# Side-chain replacements in a nanobody against a Robinsoniella carrier domain-containing protein

The starting design is a 116-residue nanobody that sits against a largely helical surface of the carrier domain-containing protein from Robinsoniella sp. RHS. All structures and binding outcomes here are computational predictions, not assay results.

Target sequence: MEGVIGMYERKEIYSIIRNILRTLFGDDYTECDFDSIGENDRIDDLFEVNSIMAIQIIVCFENEMEFELEDEDLTQETVTSLKNLAECYYQRKGNKELT

Starting nanobody: QVQLQESGGGLVQAGGSLRLSCVASGRISSDNIWVWFRQAPGKERKFVAAISRTRKRYAESVKGRFTISRDNAKNTVHLQMNSLKPEDTAVYYCHSINLRAYELYWGKGTQVTVSS

Predicted structure:
């Protein structure tokens, strides 16, 4: 089943997130194969993620996906995996379109 | 190597306004995402506002009071800060992200002090 109208497919979302991670961490993690990061891989195990880096990931993700999270979600807990970020997108985008 | 320089900080009374600018020393793609962060004494840096080619995003604490804008011809981003409060006192940092070139830039910060 294709996604709900106006939503990205999961593969597209993961590609976008991997590109964001490559931008933020590529210079420090030159041996990392960003294209191989799995959906459940813990980003904070792969990289040193502080609160600023979490904001960078989120802001880039919001921009690329054209949505906004709540301020409470601008935390390291939001960026724990590709799957978690995608779920945050679907929850926000789906709720907005249903209402 | 691109360098970012903030300006426009200073001392202002509560209720006043300041306009911050961030100028890049070289050409910055219109696709870059610009972000303002601020850091109050003894606190972690916090998000303030972001601007891309198509979108603006604000922290809830500054919505309606701060406006982010960009001038791509001058490689400059501005932060108009109105109705300033003592809790806005911080060093404000400019940050730029190029997702196509995988490049990150930070400014050195500018002090904003809001007196009661």
């Amino acid at each position: 089943m294709e996604g709900v109208i106006g939503m990205y497919e999961r593969k597209e979302i993961y590609s976008i997130i991997r590109n964001i991670l490559r931008t933020l961490f590529g210079d420090d993690y030159t041996e990392c194969d960003f294209d191989s990061i799995g959906e459940n891989d813990r980003i904070d195990d792969l990289f040193e993620v502080n609160s600023i880096m979490a904001i960078q990931i989120i802001v880039c993700f919001e921009n690329e996906m054209e949505f906004e999270l709540e301020d409470e979600d601008l935390t390291q807990e939001t960026v724990t995996s590709l799957k978690n970020l995608a779920e945050c997108y679907y929850q926000r985008k789906g709720n907005k379109e249903l209402t | 190597q691109v360098q970012l320089q903030e300006s426009g900080g200073g001392l202002v009374q509560a209720g006043g306004s300041l306009r911050l600018s961030c100028v890049a020393s070289g050409r910055i793609s219109s696709d870059n995402i610009w972000v303002w962060f601020r850091q109050a004494p003894g606190k972690e840096r916090k998000f303030v506002a972001a601007i891309s080619r198509t979108r603006k995003r604000y922290a809830e604490s500054v919505k309606g009071r701060f406006t982010i804008s960009r001038d791509n011809a001058k490689n400059t981003v501005h932060l108009q800060m109105n109705s300033l409060k003592p809790e806005d006192t911080a060093v404000y940092y400019c940050h730029s992200i190029n997702l196509r070139a995988y490049e990150l830039y930070w400014g050195k910060g500018t002090q904003v002090t809001v007196s009661s």

Numbering is sequential along each chain, not by antibody convention. Binder framework residues F37, R45, F47 and W106 cover target I52, I55 and V59. In CDR3, I97, L99, Y102 and L104 lie across a patch that includes target I20, T23, L24 and C60. CDR2 faces an acidic stretch, where binder R57 pairs with target E62 and D71.

Each design makes replacements in the parent sequence, meaning the best binder so far.

## I97Y/L104V

Should I97Y/L104V be made, recognition of the target is predicted to deteriorate sharply. In CDR3, Y97 keeps the contact with target C60, reaches target L24 and hydrogen-bonds to target Q56. However, position 104 shifts from target L24 to T23, and binder W106 leaves target I52. The bulky ring may gain its contacts at the expense of the surrounding fit.

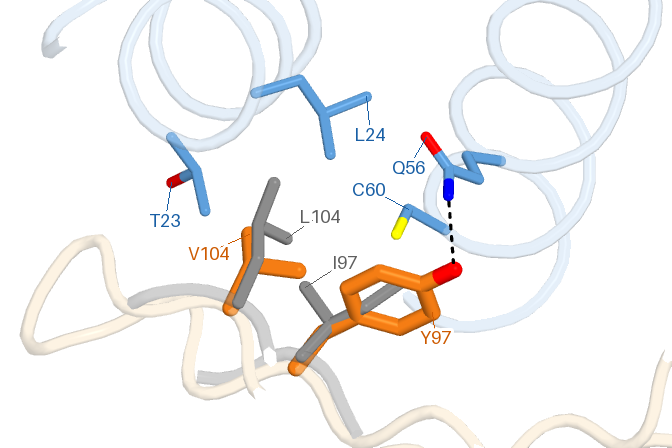
I97Y/L104V beside target T23, L24, Q56 and C60, with old side chains gray, new ones orange and target residues blue. In every panel, a dashed line is a polar contact in that particular model; the description keeps to bonds found in a majority of the models.

## R55K/I97L/N98S

The prediction for R55K/I97L/N98S is a setback. Binder R55 rests against target E66, whereas K55 lies near the like-charged target K96. L97 touches target Q56 as well as C60, and S98 loses a marginal contact with target T23. Binder Y102 also loses its contacts with target N19 and R22, so both repulsion and a disturbed CDR3 may contribute.

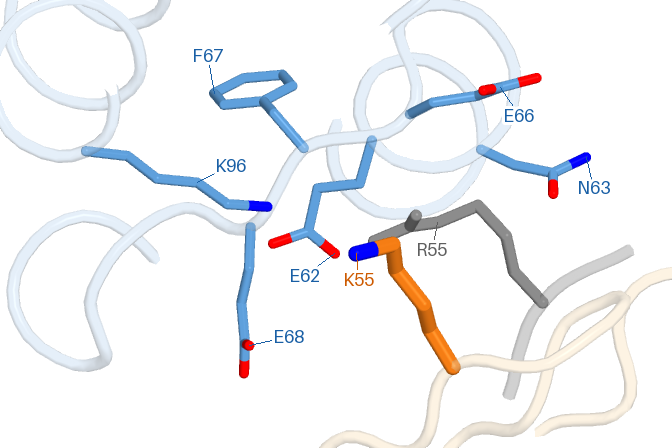
R55K with target E62, N63, E66, F67, E68 and K96.

## R57Y/L104P

In the model, R57Y/L104P renders the binder far less sticky toward the target. Tyrosine cannot reproduce the salt bridges from binder R57 to target E62 and D71, and proline constrains the backbone where L104 meets target L24. The design cannot be placed reliably, so these explanations rest on the parent's contacts alone.

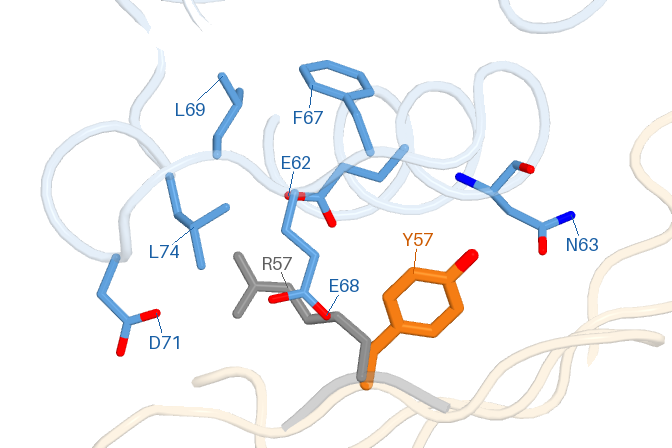
R57Y, laid onto the parent's pose, with target E62, E68, L69 and D71.

## I97V/L104F

Judged against the parent sequence, the I97V/L104F design's predicted hold is much looser. Binder I97 and L104 fit against target C60 and L24 respectively, but their replacements only graze those residues. Valine may be too short, and the rigid phenyl ring poorly shaped for this surface.

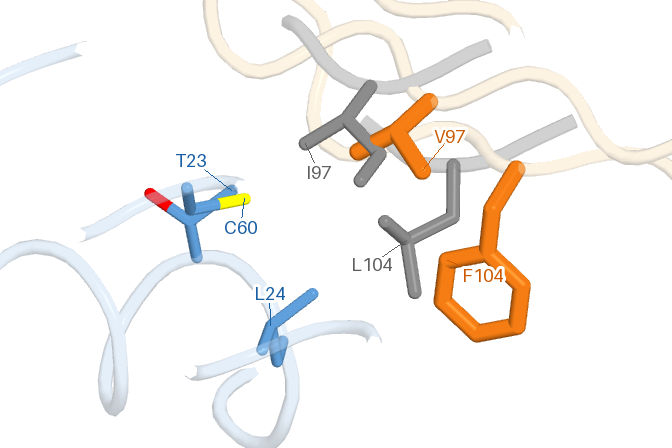
I97V/L104F with target T23, L24 and C60.

## R55I/Y102P

The R55I/Y102P design may well bind more tightly than its parent, by prediction, and becomes the parent sequence. In CDR2, I55 trades target E66 for packing against target E62 and E68, and binder R57 gains a hydrogen bond to the backbone of target E70. In CDR3, P102 keeps target T23 but gives up N19 and R22. A better-seated CDR2 may outweigh that loss, although neither replacement is tested alone.

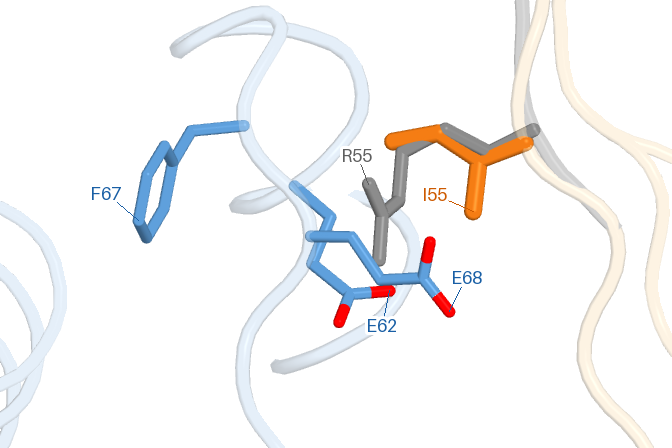
R55I, with the old binder laid onto the new pose, beside target E62, F67 and E68.

## V35T/R57A/L99H

Should V35T/R57A/L99H be made, recognition is expected to deteriorate greatly. Alanine removes the charge that pairs binder R57 with target E62, E68 and D71. Histidine puts a polar ring where L99 nestles among target I20, T23, C60 and E64. These probably matter more than the change at V35, which only brushes target V59, but no dependable pose emerges to support this.

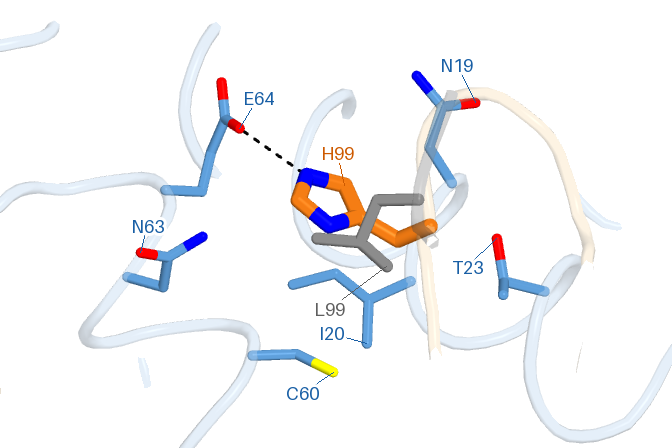
L99H with target N19, I20, T23, C60, N63 and E64.

## I55R/R57Q/R100K

In summary, I55R/R57Q/R100K is a large predicted setback. Binder position 55 returns from target E62 and E68 to E66. Q57 offers a hydrogen bond to target E62 in place of arginine's salt bridges, and K100, though still positive, loses the bridge to target E64. Lost charge pairing is a plausible cause.

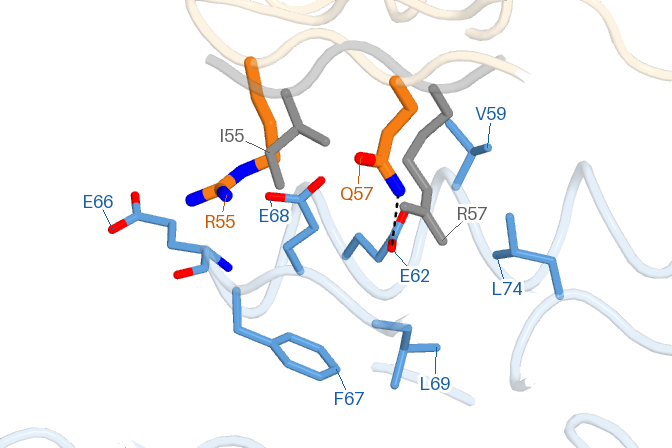
I55R/R57Q with target E62, E66, E68, L69 and L74.

## D31E/L104W

D31E/L104W renders the modelled binder less sticky toward the target. In CDR1, either acid at position 31 only skims target N63. W104 sits loosely beside target T23 and L24, whereas leucine fits against L24, suggesting that the larger ring adds no useful packing.

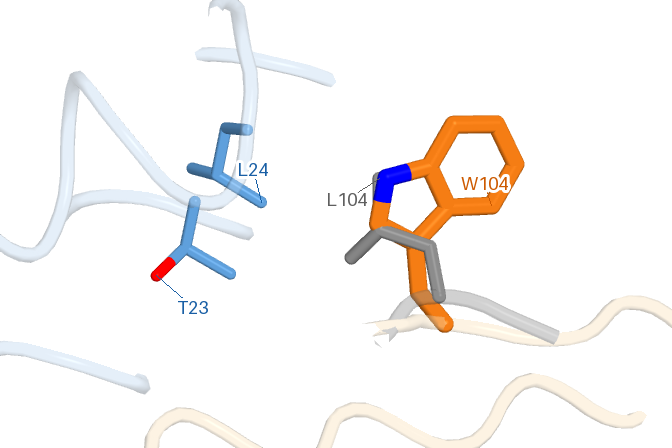
L104W with target T23 and L24.

## S52R/I55L/L104I

Against the parent sequence, the S52R/I55L/L104I design's computed hold is far looser. Binder R52 keeps target N63, adds V59 and bridges to E62, while I104 touches target T23 as well as L24. However, L55 loses target E62, and binder R57 loses its bridge to target E68. The added arginine may disrupt the existing CDR2 network.

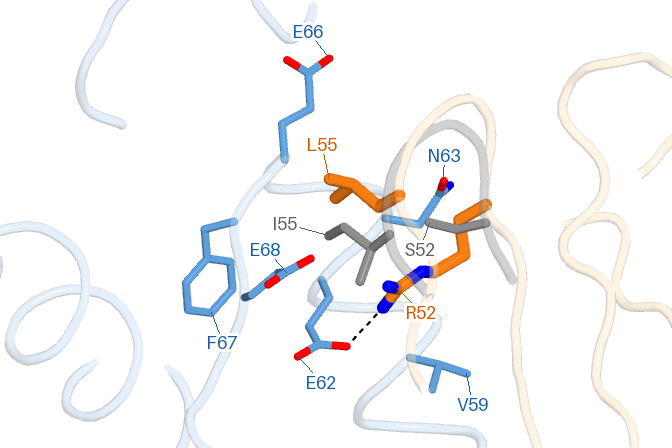
S52R/I55L with target V59, E62, N63 and E68.

## S52M/I55P

The S52M/I55P design may well bind less tightly than the parent sequence, according to the prediction. Binder M52 reaches target V59 in addition to N63, but P55 retains only target E68. Binder R57 loses its bridge to target E68 and its hydrogen bond to the E70 backbone. Added bulk or proline's rigidity may reshape CDR2.

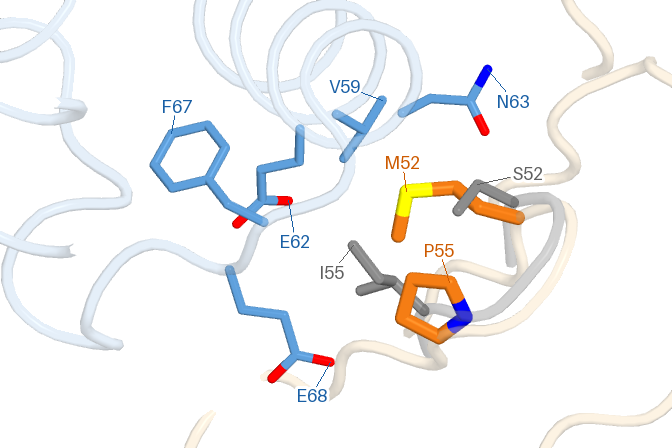
S52M/I55P with target V59, E62, N63, F67 and E68.

## V35G/N98E

Should V35G/N98E be made, predicted recognition deteriorates. Binder G35 loses a faint contact with target V59, and E98, like asparagine, only grazes target T23. Binder A50 and R57 now reach target V59, but R57 loses its hydrogen bond to target E70. These mixed changes do not clearly explain the result.

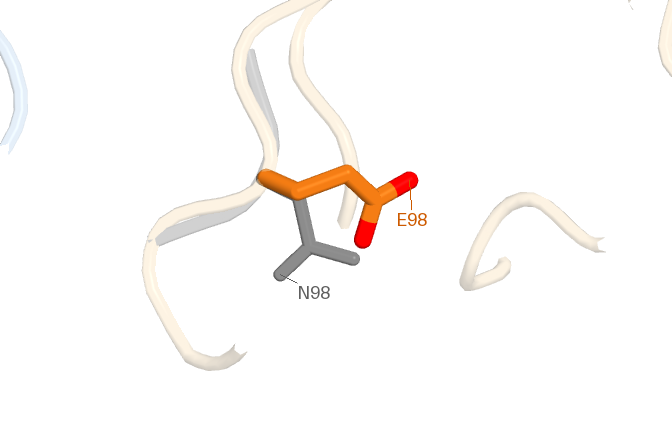
N98E, with no target residue close enough to be drawn.

## S52N/L104M

The prediction for S52N/L104M is a roughly neutral change, and the parent sequence is kept. Binder N52 adds a hydrogen bond to its contact with target N63, and flexible M104 preserves leucine's packing against target L24. Binder R53 loses a salt bridge to target E66, which may offset the gain.

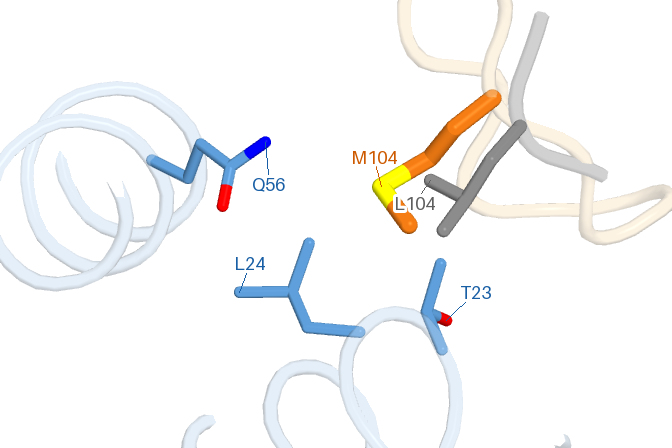
L104M with target T23, L24 and Q56.

## R100Q/L104W

R100Q/L104W is predicted to render the binder much less sticky. Neutral Q100 loses arginine's salt bridge to target E64, and W104 again only skims target T23 and L24. This design fares worse than D31E/L104W, suggesting that binder R100 makes a contribution of its own.

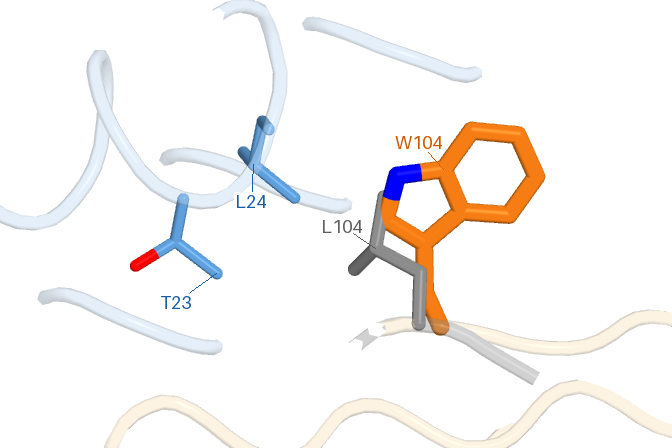
L104W beside target T23 and L24.

## S52G/N98D

Judged against its parent, the S52G/N98D design's predicted hold is firmer, and it becomes the parent sequence. G52 largely gives up serine's contact with target N63, while D98 remains marginal to target T23. The gains lie elsewhere: binder D31 and R53 form hydrogen bonds with target N63, and binder A50 meets target V59. Removing the serine side chain may let its neighbors settle closer, though a contribution from D98 cannot be excluded.

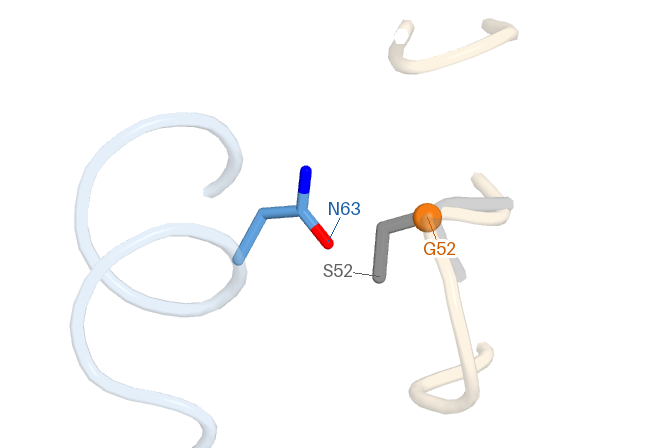
S52G with target N63.

## L99G/L104V

By prediction, the L99G/L104V design may well bind far less tightly than the parent sequence. Glycine vacates the site that binder L99 fills among target I20, T23, C60 and E64, and V104 scarcely reaches target L24. CDR2 also loses packing against target V59 and E66, suggesting that CDR3 helps seat the wider interface.

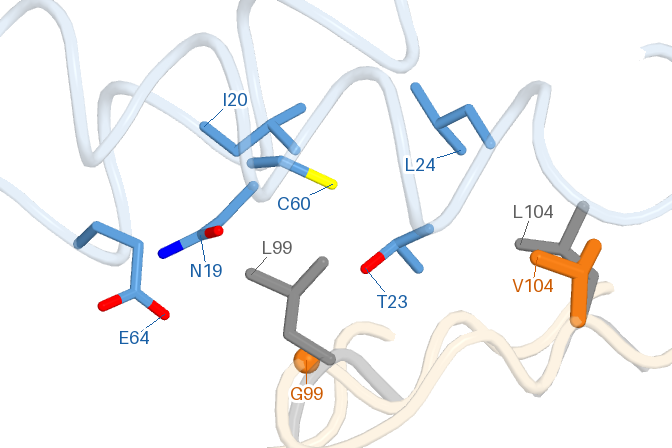
L99G/L104V with target N19, I20, T23, L24, C60 and E64.

## K56I/E103R/L104S

Should K56I/E103R/L104S be made, recognition is predicted to improve, and this design becomes the parent sequence. Binder E103 has no stable partner, whereas R103 forms a salt bridge with target D27. S104 gives up target L24, and position 56 stays peripheral to target E68. The backbone of binder L99 gains a hydrogen bond to target N19, although some hydrogen bonds to target N63 are lost. The charge reversal plausibly compensates for the losses, but it is not tested separately.

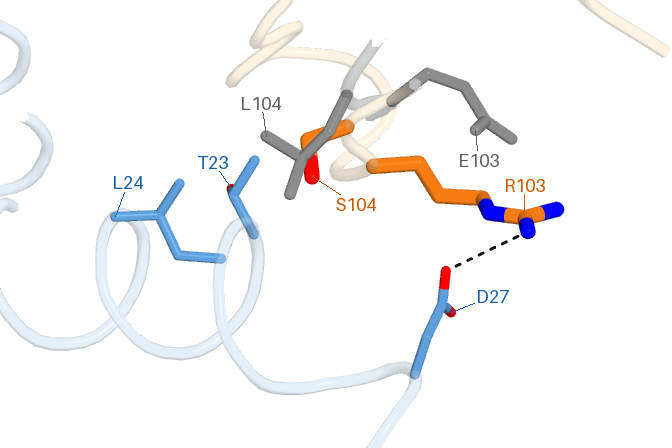
E103R/L104S with target T23, L24 and D27.

## R53L/R57E

In summary, R53L/R57E is a large computed setback. Binder L53 keeps the backbone hydrogen bond to target N63 but loses the bridge to target E66. E57 places a negative charge beside target E62, E68 and D71, probably turning attraction into repulsion.

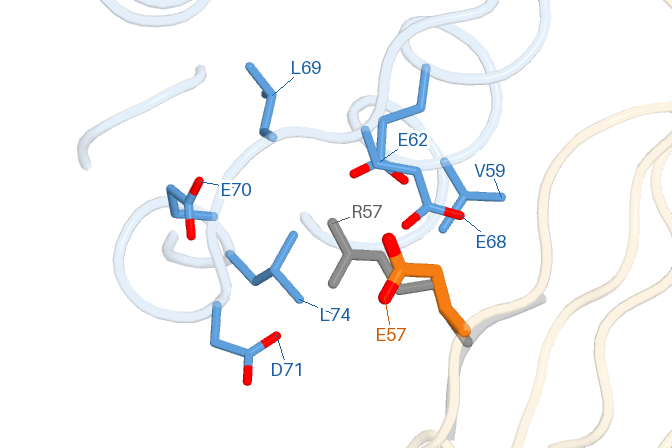
R57E with target E62, E68, E70, D71 and L74.

## The final design: S52G/R55I/K56I/N98D/Y102P/E103R/L104S

The best design combines R55I/Y102P, S52G/N98D and K56I/E103R/L104S. Its predicted binding is far better than that of the starting design, and its interface is modelled with confidence.

Final nanobody: QVQLQESGGGLVQAGGSLRLSCVASGRISSDNIWVWFRQAPGKERKFVAAIGRTIIRYAESVKGRFTISRDNAKNTVHLQMNSLKPEDTAVYYCHSIDLRAPRSYWGKGTQVTVSS

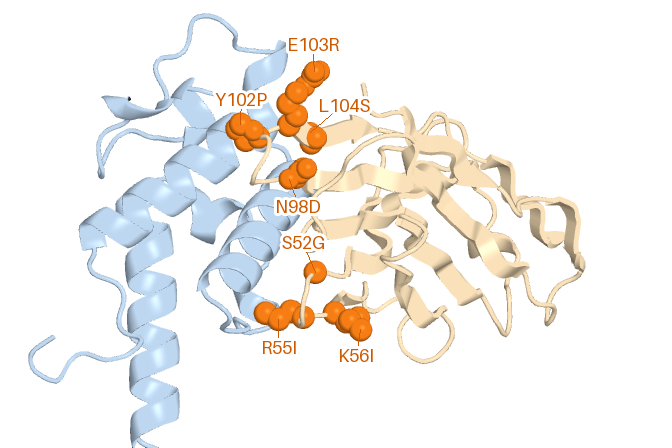
The final complex, with the target pale blue, the binder pale orange and side chains that differ from the start as orange spheres.

## What the target favors

The predictions favor arginines opposite the target's acids. Binder R57 engages target E62, E68 and D71, and every design that replaces it fares far worse. Binder R53, R100 and R103 extend this pairing to target E66, E64 and D27 respectively.

They also favor well-fitted aliphatic side chains: binder I97 and L99 around target C60, and binder I55 against target E62 and E68. Framework F37 and F47 cover target I52 and I55, although neither is varied. The best design has glycine at binder position 52 and proline at 102, and it tolerates serine at 104 alongside R103.

The predictions disfavor designs with a neutral or acidic residue at binder position 57, a long side chain at 52, an aromatic ring at 104, or any of the tested departures from I97 and L99. Because every design changes several residues together, these preferences remain inferences.